# Sequence changes in a minibinder against a Mesotoga GrpB family protein

The target is a GrpB family protein from Mesotoga.

Target sequence: MRGKPVIVEEYSTAWPRLFKEEAERISASLNELQKTIEHIGSTAVPGLQAKPVIDIMIGVSSLEQADSCVPSIERTGYLYSPEHEDSMPERRYFERSGSEIYYHVHMVVFGSKFWKEHIFFRNYLR

Starting binder sequence: MKTVYVDIDKKNNVTIYDEDNNIIARIRGIPKSFLDDLLKAPTLRVLEAYEELVEAGIIERVEEQ

Folding the sequences together gives this model.
Amino acid sequence: MRGKPVIVEEYSTAWPRLFKEEAERISASLNELQKTIEHIGSTAVPGLQAKPVIDIMIGVSSLEQADSCVPSIERTGYLYSPEHEDSMPERRYFERSGSEIYYHVHMVVFGSKFWKEHIFFRNYLR
Amino acid sequence: MKTVYVDIDKKNNVTIYDEDNNIIARIRGIPKSFLDDLLKAPTLRVLEAYEELVEAGIIERVEEQ
Repeated sequence: MRGKPVIVEEYSTAWPRLFKEEAERISASLNELQKTIEHIGSTAVPGLQAKPVIDIMIGVSSLEQADSCVPSIERTGYLYSPEHEDSMPERRYFERSGSEIYYHVHMVVFGSKFWKEHIFFRNYLR
Repeated sequence: MKTVYVDIDKKNNVTIYDEDNNIIARIRGIPKSFLDDLLKAPTLRVLEAYEELVEAGIIERVEEQ
């Protein structure tokens, strides 16, 4: 056997609901901030086998604004993980373990390269 | 439930194996912004989508130094 094993599960019709519920929790913590929240990644594609991780992308107006959001996101139970910012300075990244699924938050500038590529990737697979 | 096996080298080149140890795909120079996406669903459909979007110029491949 070569490499690390990756176990994918069948698509769950609960994944869109789990995304929506979590997105609403996060949105409430950000109050009146102008933002756009999207379900991205493989769990956003109906019928696609994937690791059960809900990827949430939050588009904001600037990275400075993203930095100001860190305390609010952490208050909802997320761990801020800056470790890859050296190689990916355009994104702020957070993780949370739910009771049955993991959540990853990617906060980026709306309309940036990261935003456009991940929206297009998701839409292409749909 | 399905298992695939993923080998990543120091330059973010990825080789994916099926359960019978056959190579499914080799993907060169994945940008870090997409490495995690592919590792969450390293299946043929996702791999083909990534390569097609790179060929179309929508996703940028990282050039090897």

None of these binders has been made or assayed, and all structures and binding effects are computed predictions.

## Candidate 1

Ser33Thr/Asp37Asn/Lys40Ala scores far below the starting design, which remains the running best. Originally, binder Ser33 and Asp37 hydrogen-bond to target His118, while binder Lys40 lies against target Lys51 and Val53, forms a salt bridge with Asp55 and hydrogen-bonds to His104. Alanine cannot reach as far as lysine, but the model finds no reliable placement for this candidate, and the loss cannot be traced to one change.

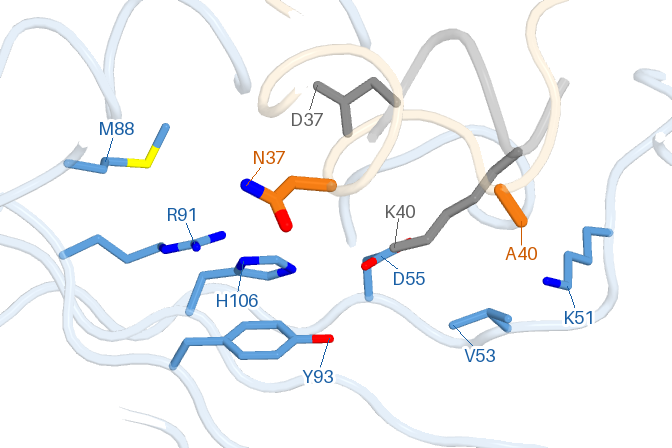
Lys40Ala and Asp37Asn are shown near target Lys51, Val53 and Asp55, with old side chains gray, new ones orange and target residues blue. Dashes in these pictures mark polar contacts in a single prediction; the text follows the consensus of the predictions, so the two can differ.

## Candidate 2

With Thr43Lys, predicted binding is reduced. The binder's loop threonine only grazes target Leu48 and Gln49, whereas lysine hydrogen-bonds to Gln49. Some packing is gained elsewhere, and binder Leu53 loses contact with target Phe120. These contacts do not clearly explain the decline, and the change is dropped.

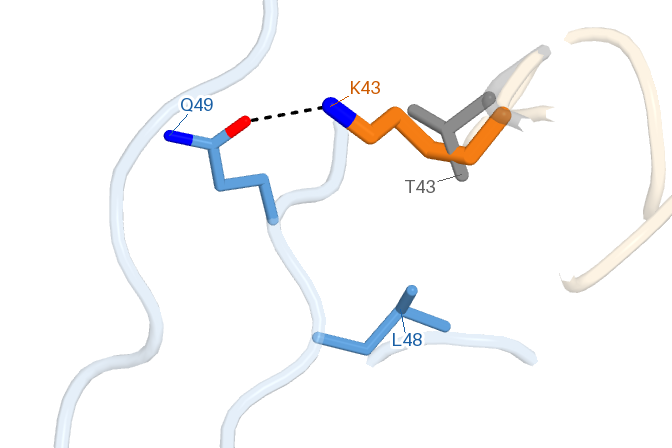
Thr43Lys is shown beside target Leu48 and Gln49.

## Candidate 3

Ala41Ile/Val46Thr is predicted to destabilize the complex greatly and is not kept. Binder Ala41, in a loop, rests on target Ala50, and isoleucine also reaches Ser42 and Leu48. In the binder's second helix, Val46 contacts target Leu48, while threonine contacts Leu125 instead. Crowding at position 41 or a hydroxyl among leucines could be responsible.

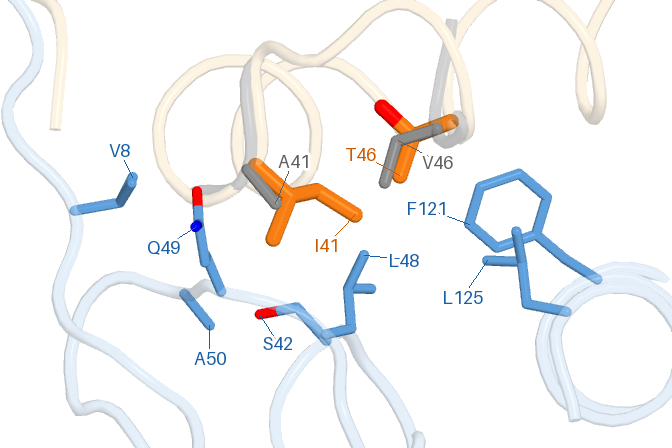
Ala41Ile and Val46Thr are shown with target Ser42, Leu48, Ala50 and Leu125.

## Candidate 4

Tyr5Gly/Glu52Phe/Ile58Thr leaves predicted binding essentially unchanged, so the starting design stays. Glycine gives up the packing of binder Tyr5 against target Met1 and Pro5, although other binder residues now meet Met1. Binder Phe52 still touches target Tyr124 without glutamate's hydrogen bond, and binder Thr58 retains the contact with target Phe120. These positions may be tolerant, or their effects may cancel.

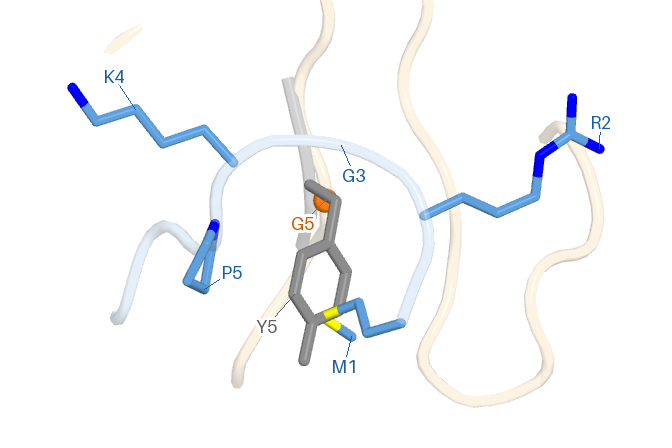
Tyr5Gly is shown along target residues Met1 to Pro5.

## Candidate 5

Pro31Lys improves predicted binding and becomes the running best. The binder's loop proline has no lasting contact with the target, whereas lysine forms a salt bridge with target Glu117. Binder Glu60 now also lies near that glutamate, and some packing shifts elsewhere. The gain probably comes from giving an acidic target side chain a positive partner.

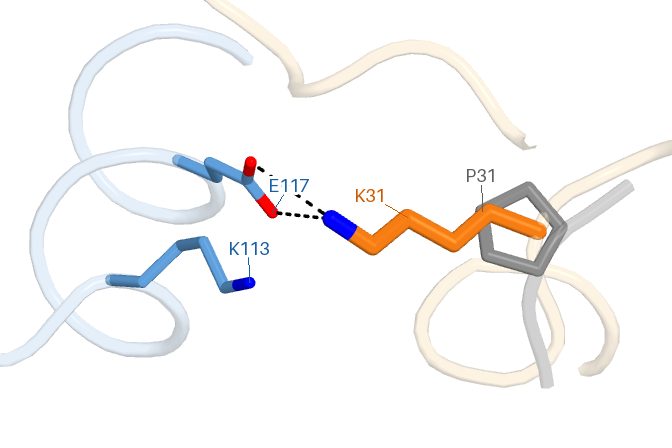
Pro31Lys is shown with target Lys113 and Glu117.

## Candidate 6

For Phe34Tyr/Leu53Ile, computed binding goes down sharply, and neither change is kept. Binder Phe34, in the first helix, sits against target Glu117, His118 and Phe121; tyrosine keeps these contacts and hydrogen-bonds to the Glu117 backbone. Binder Ile53 adds target Phe120 to leucine's contacts with Phe121 and Tyr124. However, binder Glu60 loses its packing with target Lys113 and its backbone hydrogen bond to Glu117. The added hydroxyl or the altered branching may disturb a close fit.

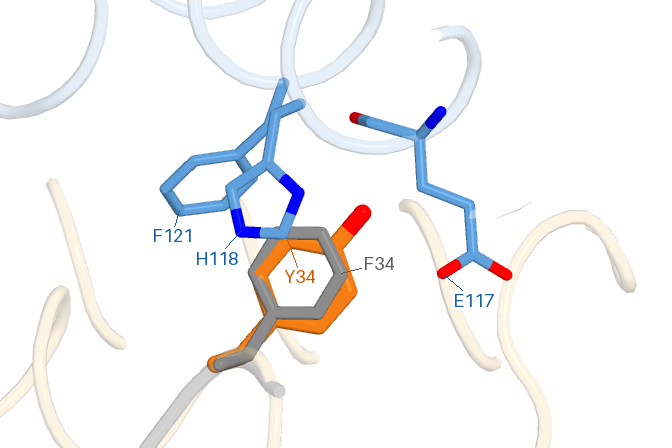
Phe34Tyr is shown against target Glu117, His118 and Phe121.

## Candidate 7

Val6Gln/Glu52Met/Leu53Glu is far less likely to bind, by the model, and is set aside. In the running best, binder Val6 pairs with the backbone of target Lys4 and touches target Val6. Binder Glu52 hydrogen-bonds to target Tyr124, and binder Leu53 covers target Phe121 and Tyr124. No dependable complex is predicted for the candidate, plausibly because hydrophobic contacts at two separate sites receive polar or charged groups.

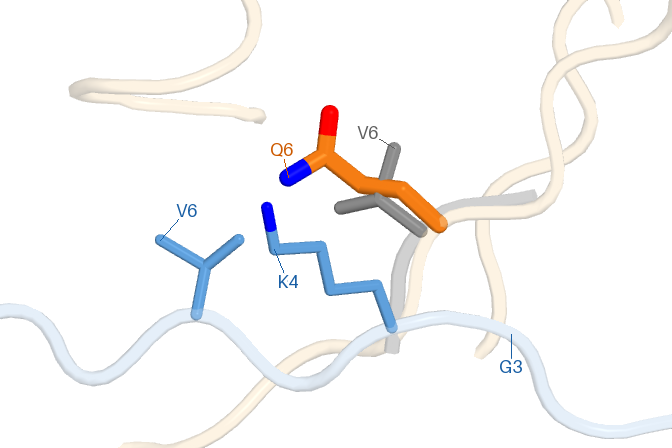
Binder Val6Gln is shown beside target Gly3, Lys4 and Val6.

## Candidate 8

Phe34Asn/Asp37Trp/Lys40Arg greatly reduces predicted binding and is discarded. Binder Asn34 only brushes target Glu117 and His118, where phenylalanine packs closely. Binder Trp37 trades the hydrogen bond to target His118 for contact with Gly41 and Phe121, while binder Arg40 preserves most of lysine's interactions. Loss of the ring at position 34 is a likely cause, though tryptophan's bulk may contribute.

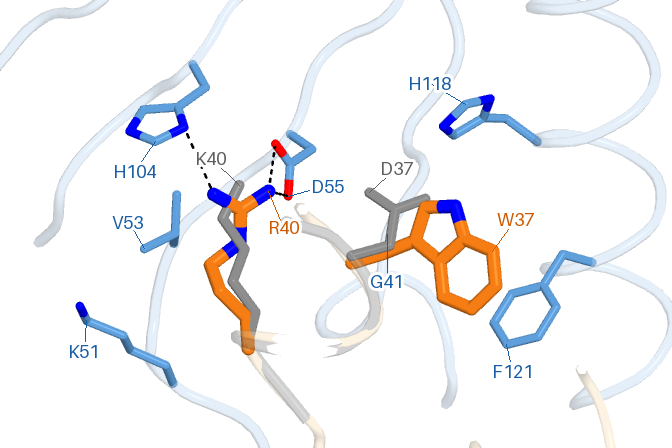
Lys40Arg and Asp37Trp are shown with target Gly41, Asp55, His104, His118 and Phe121.

## Candidate 9

Asn21Tyr/Lys32Glu scores above the running best, and both changes are carried forward. Binder Asn21, in a loop, scarcely reaches target Met1 and Arg2, whereas tyrosine lies against Arg2. Binder Lys32 rests on target Ser87; glutamate hydrogen-bonds to that serine and contacts Met88. Aromatic rings often pair well with arginine, but either change could supply the gain.

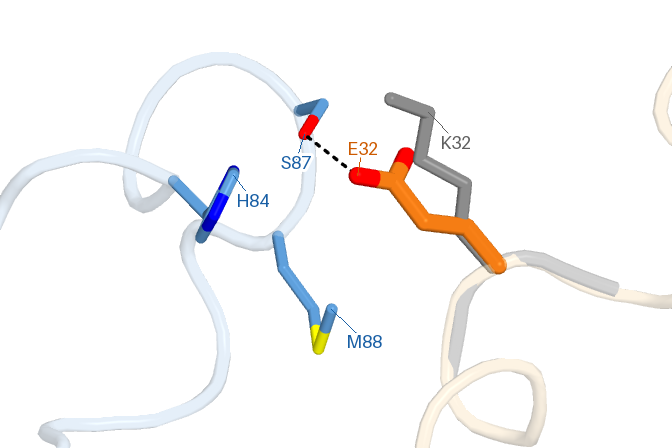
Lys32Glu is shown near target His84, Ser87 and Met88.

## Candidate 10

With Ile8Val/Leu38Ile/Glu51Ala, computed binding goes up, giving a new running best. None of these binder positions touches the target consistently before or after the change, and binder Glu32 loses its hydrogen bond to target Ser87. The contacts do not explain the improvement, which might arise within the binder's own fold.

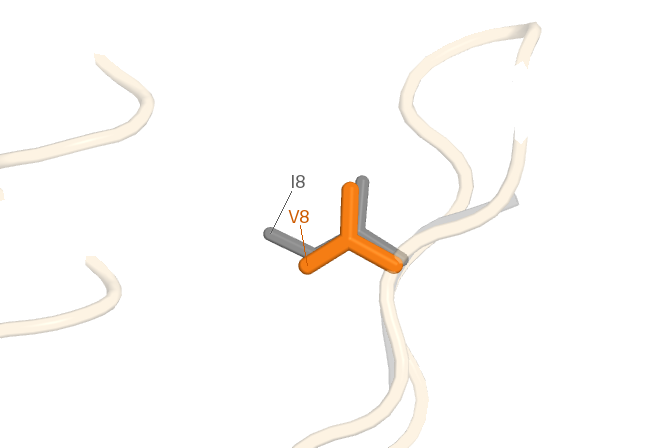
Ile8Val is shown with no target residue close enough to draw.

## Candidate 11

Pro42Val is predicted to destabilize the complex severely, so proline stays. Either residue in this binder loop contacts target Val6, but the neighboring interface loosens: binder Asp37 loses its hydrogen bond to target His118, and binder Ala41 and Glu52 lose their packing with target Ala50 and Tyr124, respectively. Binder Leu53 gains contact with target Phe120. Proline's restricted backbone probably helps position the helices on either side.

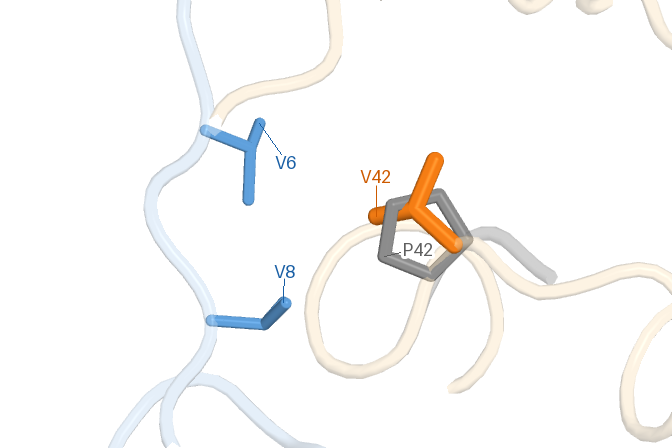
Pro42Val is shown beside target Val6 and Val8.

## Candidate 12

Val4Asp/Asp37Glu/Val46Ile scores below the running best and is not retained. Binder Asp4 keeps the backbone hydrogen bond to target Val6. Binder Glu37 still bonds to target His118 and also reaches Gly41 and Phe121, while binder Ile46 adds target Phe121 to valine's contacts with Leu48 and Leu125. The added contacts do not account for the decline; aspartate's poor suitability for a strand is one possible cause.

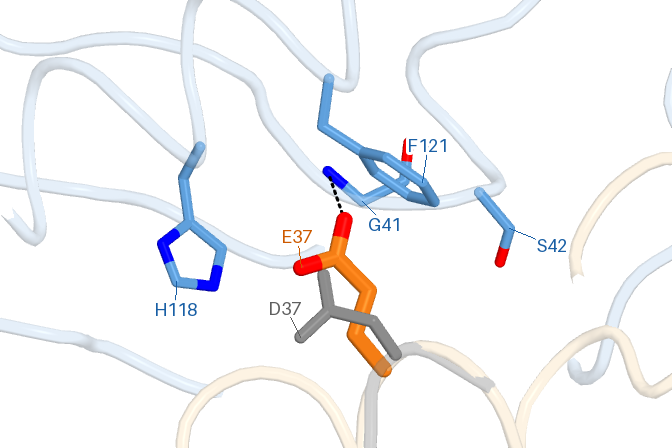
Asp37Glu is shown with target Gly41, Ser42, His118 and Phe121.

## Candidate 13

Asp7Ser/Lys31Pro/Lys40Glu reduces predicted binding, and the running best stands. Binder position 7 only skims target Gly3 with either residue. Binder Glu40 keeps the hydrogen bonds to target Lys51 and His104, but places a negative charge beside Asp55 instead of a salt bridge. Binder Pro31 removes the salt bridge to target Glu117. Because this reverses the gain of candidate 5, it probably contributes to the loss.

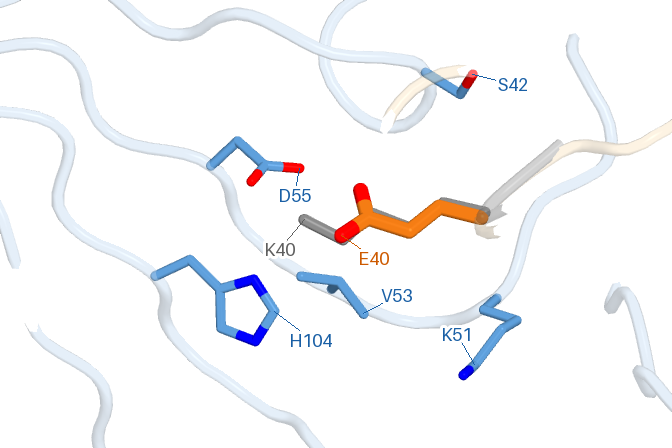
Lys40Glu is shown among target Lys51, Val53, Asp55 and His104.

## Candidate 14

With Glu32Gln/Leu39Tyr, predicted binding is about the same, and neither change is adopted. Binder position 32 stays in marginal contact with target Ser87 and Met88. Binder Leu39 hardly meets target Val6 and Lys51, whereas tyrosine rests against Lys4. Binder Pro42 gains contact with target Val8 as binder Ala41 loses target Ala50, suggesting an exchange of contacts without net benefit.

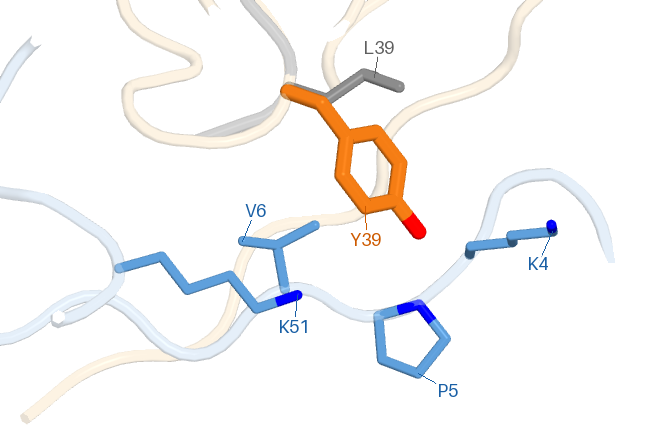
Leu39Tyr is shown near target Lys4, Pro5, Val6 and Lys51.

## Candidate 15

Asp37Leu scores roughly level with the running best and is not carried forward. Binder Asp37 hydrogen-bonds to target His118, while leucine packs against His118 and Asp55, with a few contacts gained elsewhere. This single change suggests that the hydrogen bond is dispensable when nonpolar packing takes its place.

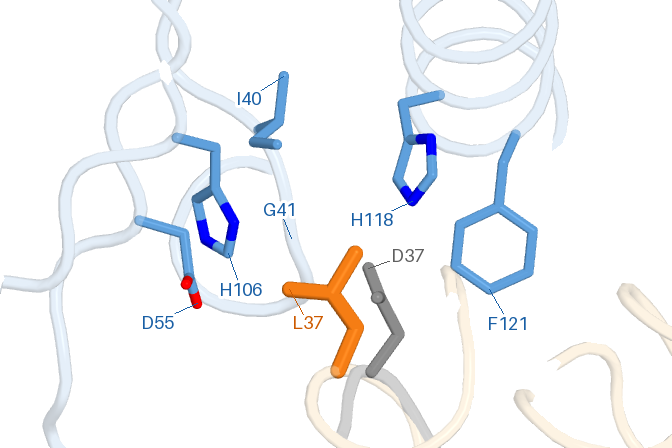
Asp37Leu is shown with target Gly41, Asp55, His118 and Phe121.

## Candidate 16

Ser33Leu/Pro42Asp/Leu53Tyr is much less likely to bind, by the model, and is rejected. In the running best, binder Ser33 fits against target Met88 and Phe114, binder Pro42 against target Val6, and binder Leu53 against target Phe121 and Tyr124. The candidate's position on the target is too uncertain to assign new contacts. Losing proline is a plausible cause given candidate 11, and the larger residues at positions 33 and 53 may add crowding.

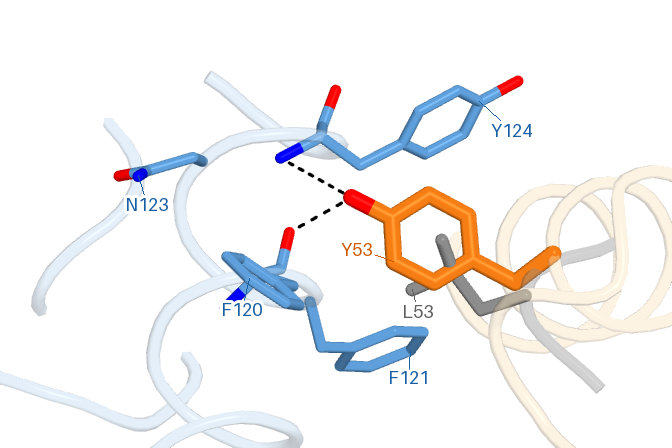
Leu53Tyr is shown beside target Phe120, Phe121 and Tyr124.

## Candidate 17

Ile27Ala/Lys40Glu/Glu60Asp leaves computed binding about unchanged, and the running best is retained. Binder position 27 has no persistent target contact with either residue, and binder Asp60 preserves glutamate's salt bridge to target Lys113. Binder Glu40 again faces target Asp55 with a like charge while keeping its hydrogen bonds and its contact with Val53. Unless the other changes compensate, the salt bridge from position 40 matters little, which points further to Lys31Pro as the cause in candidate 13.

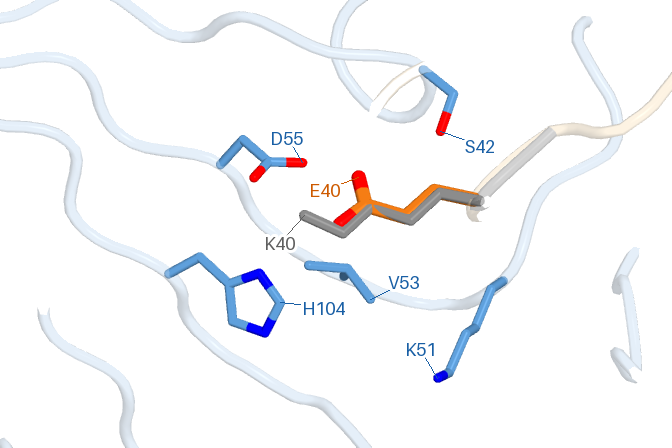
Lys40Glu is shown with target Ser42, Lys51, Val53, Asp55 and His104.

## Overall best design

Candidate 10 is the overall best. It carries Ile8Val/Asn21Tyr/Pro31Lys/Lys32Glu/Leu38Ile/Glu51Ala, its predicted binding is greatly improved over the start, and its interface is modelled with confidence.

Final binder sequence: MKTVYVDVDKKNNVTIYDEDYNIIARIRGIKESFLDDILKAPTLRVLEAYAELVEAGIIERVEEQ

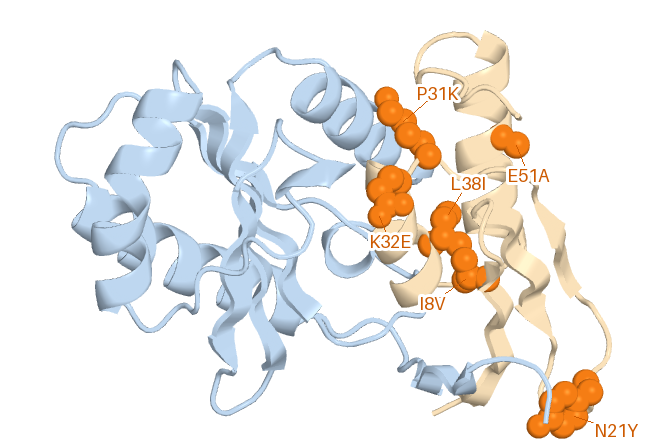
The final complex is shown with the target pale blue, the binder pale orange and the side chains that differ from the start as orange spheres.

## What the target wants from a binder

The predictions favor a binder whose first strand pairs through the backbones of Lys2, Val4 and Val6 with target Val8, Val6 and Lys4, respectively. Its helices present hydrophobic side chains: binder Phe34 against target His118 and Phe121, binder Val46 against target Leu48 and Leu125, and binder Leu53 against target Phe121 and Tyr124. Support for these side chains comes from the contacts and from combined changes.

Single changes give firmer guidance. They favor a lysine at binder position 31 to pair with target Glu117, proline at 42, and threonine over lysine at 43. Position 37 accepts aspartate or leucine. Binder Tyr21 and Glu32 are favored as a pair, and Val8, Ile38 and Ala51 as a group. Position 40 appears to tolerate either charge when its hydrogen bonds and packing persist.

The predictions argue against replacing binder Pro42 and, less certainly, against polar residues at positions 4, 6, 34, 46 and 53 or added bulk at 33 and 41. Extra contacts alone are a poor guide, since several candidates gain them while predicted binding falls.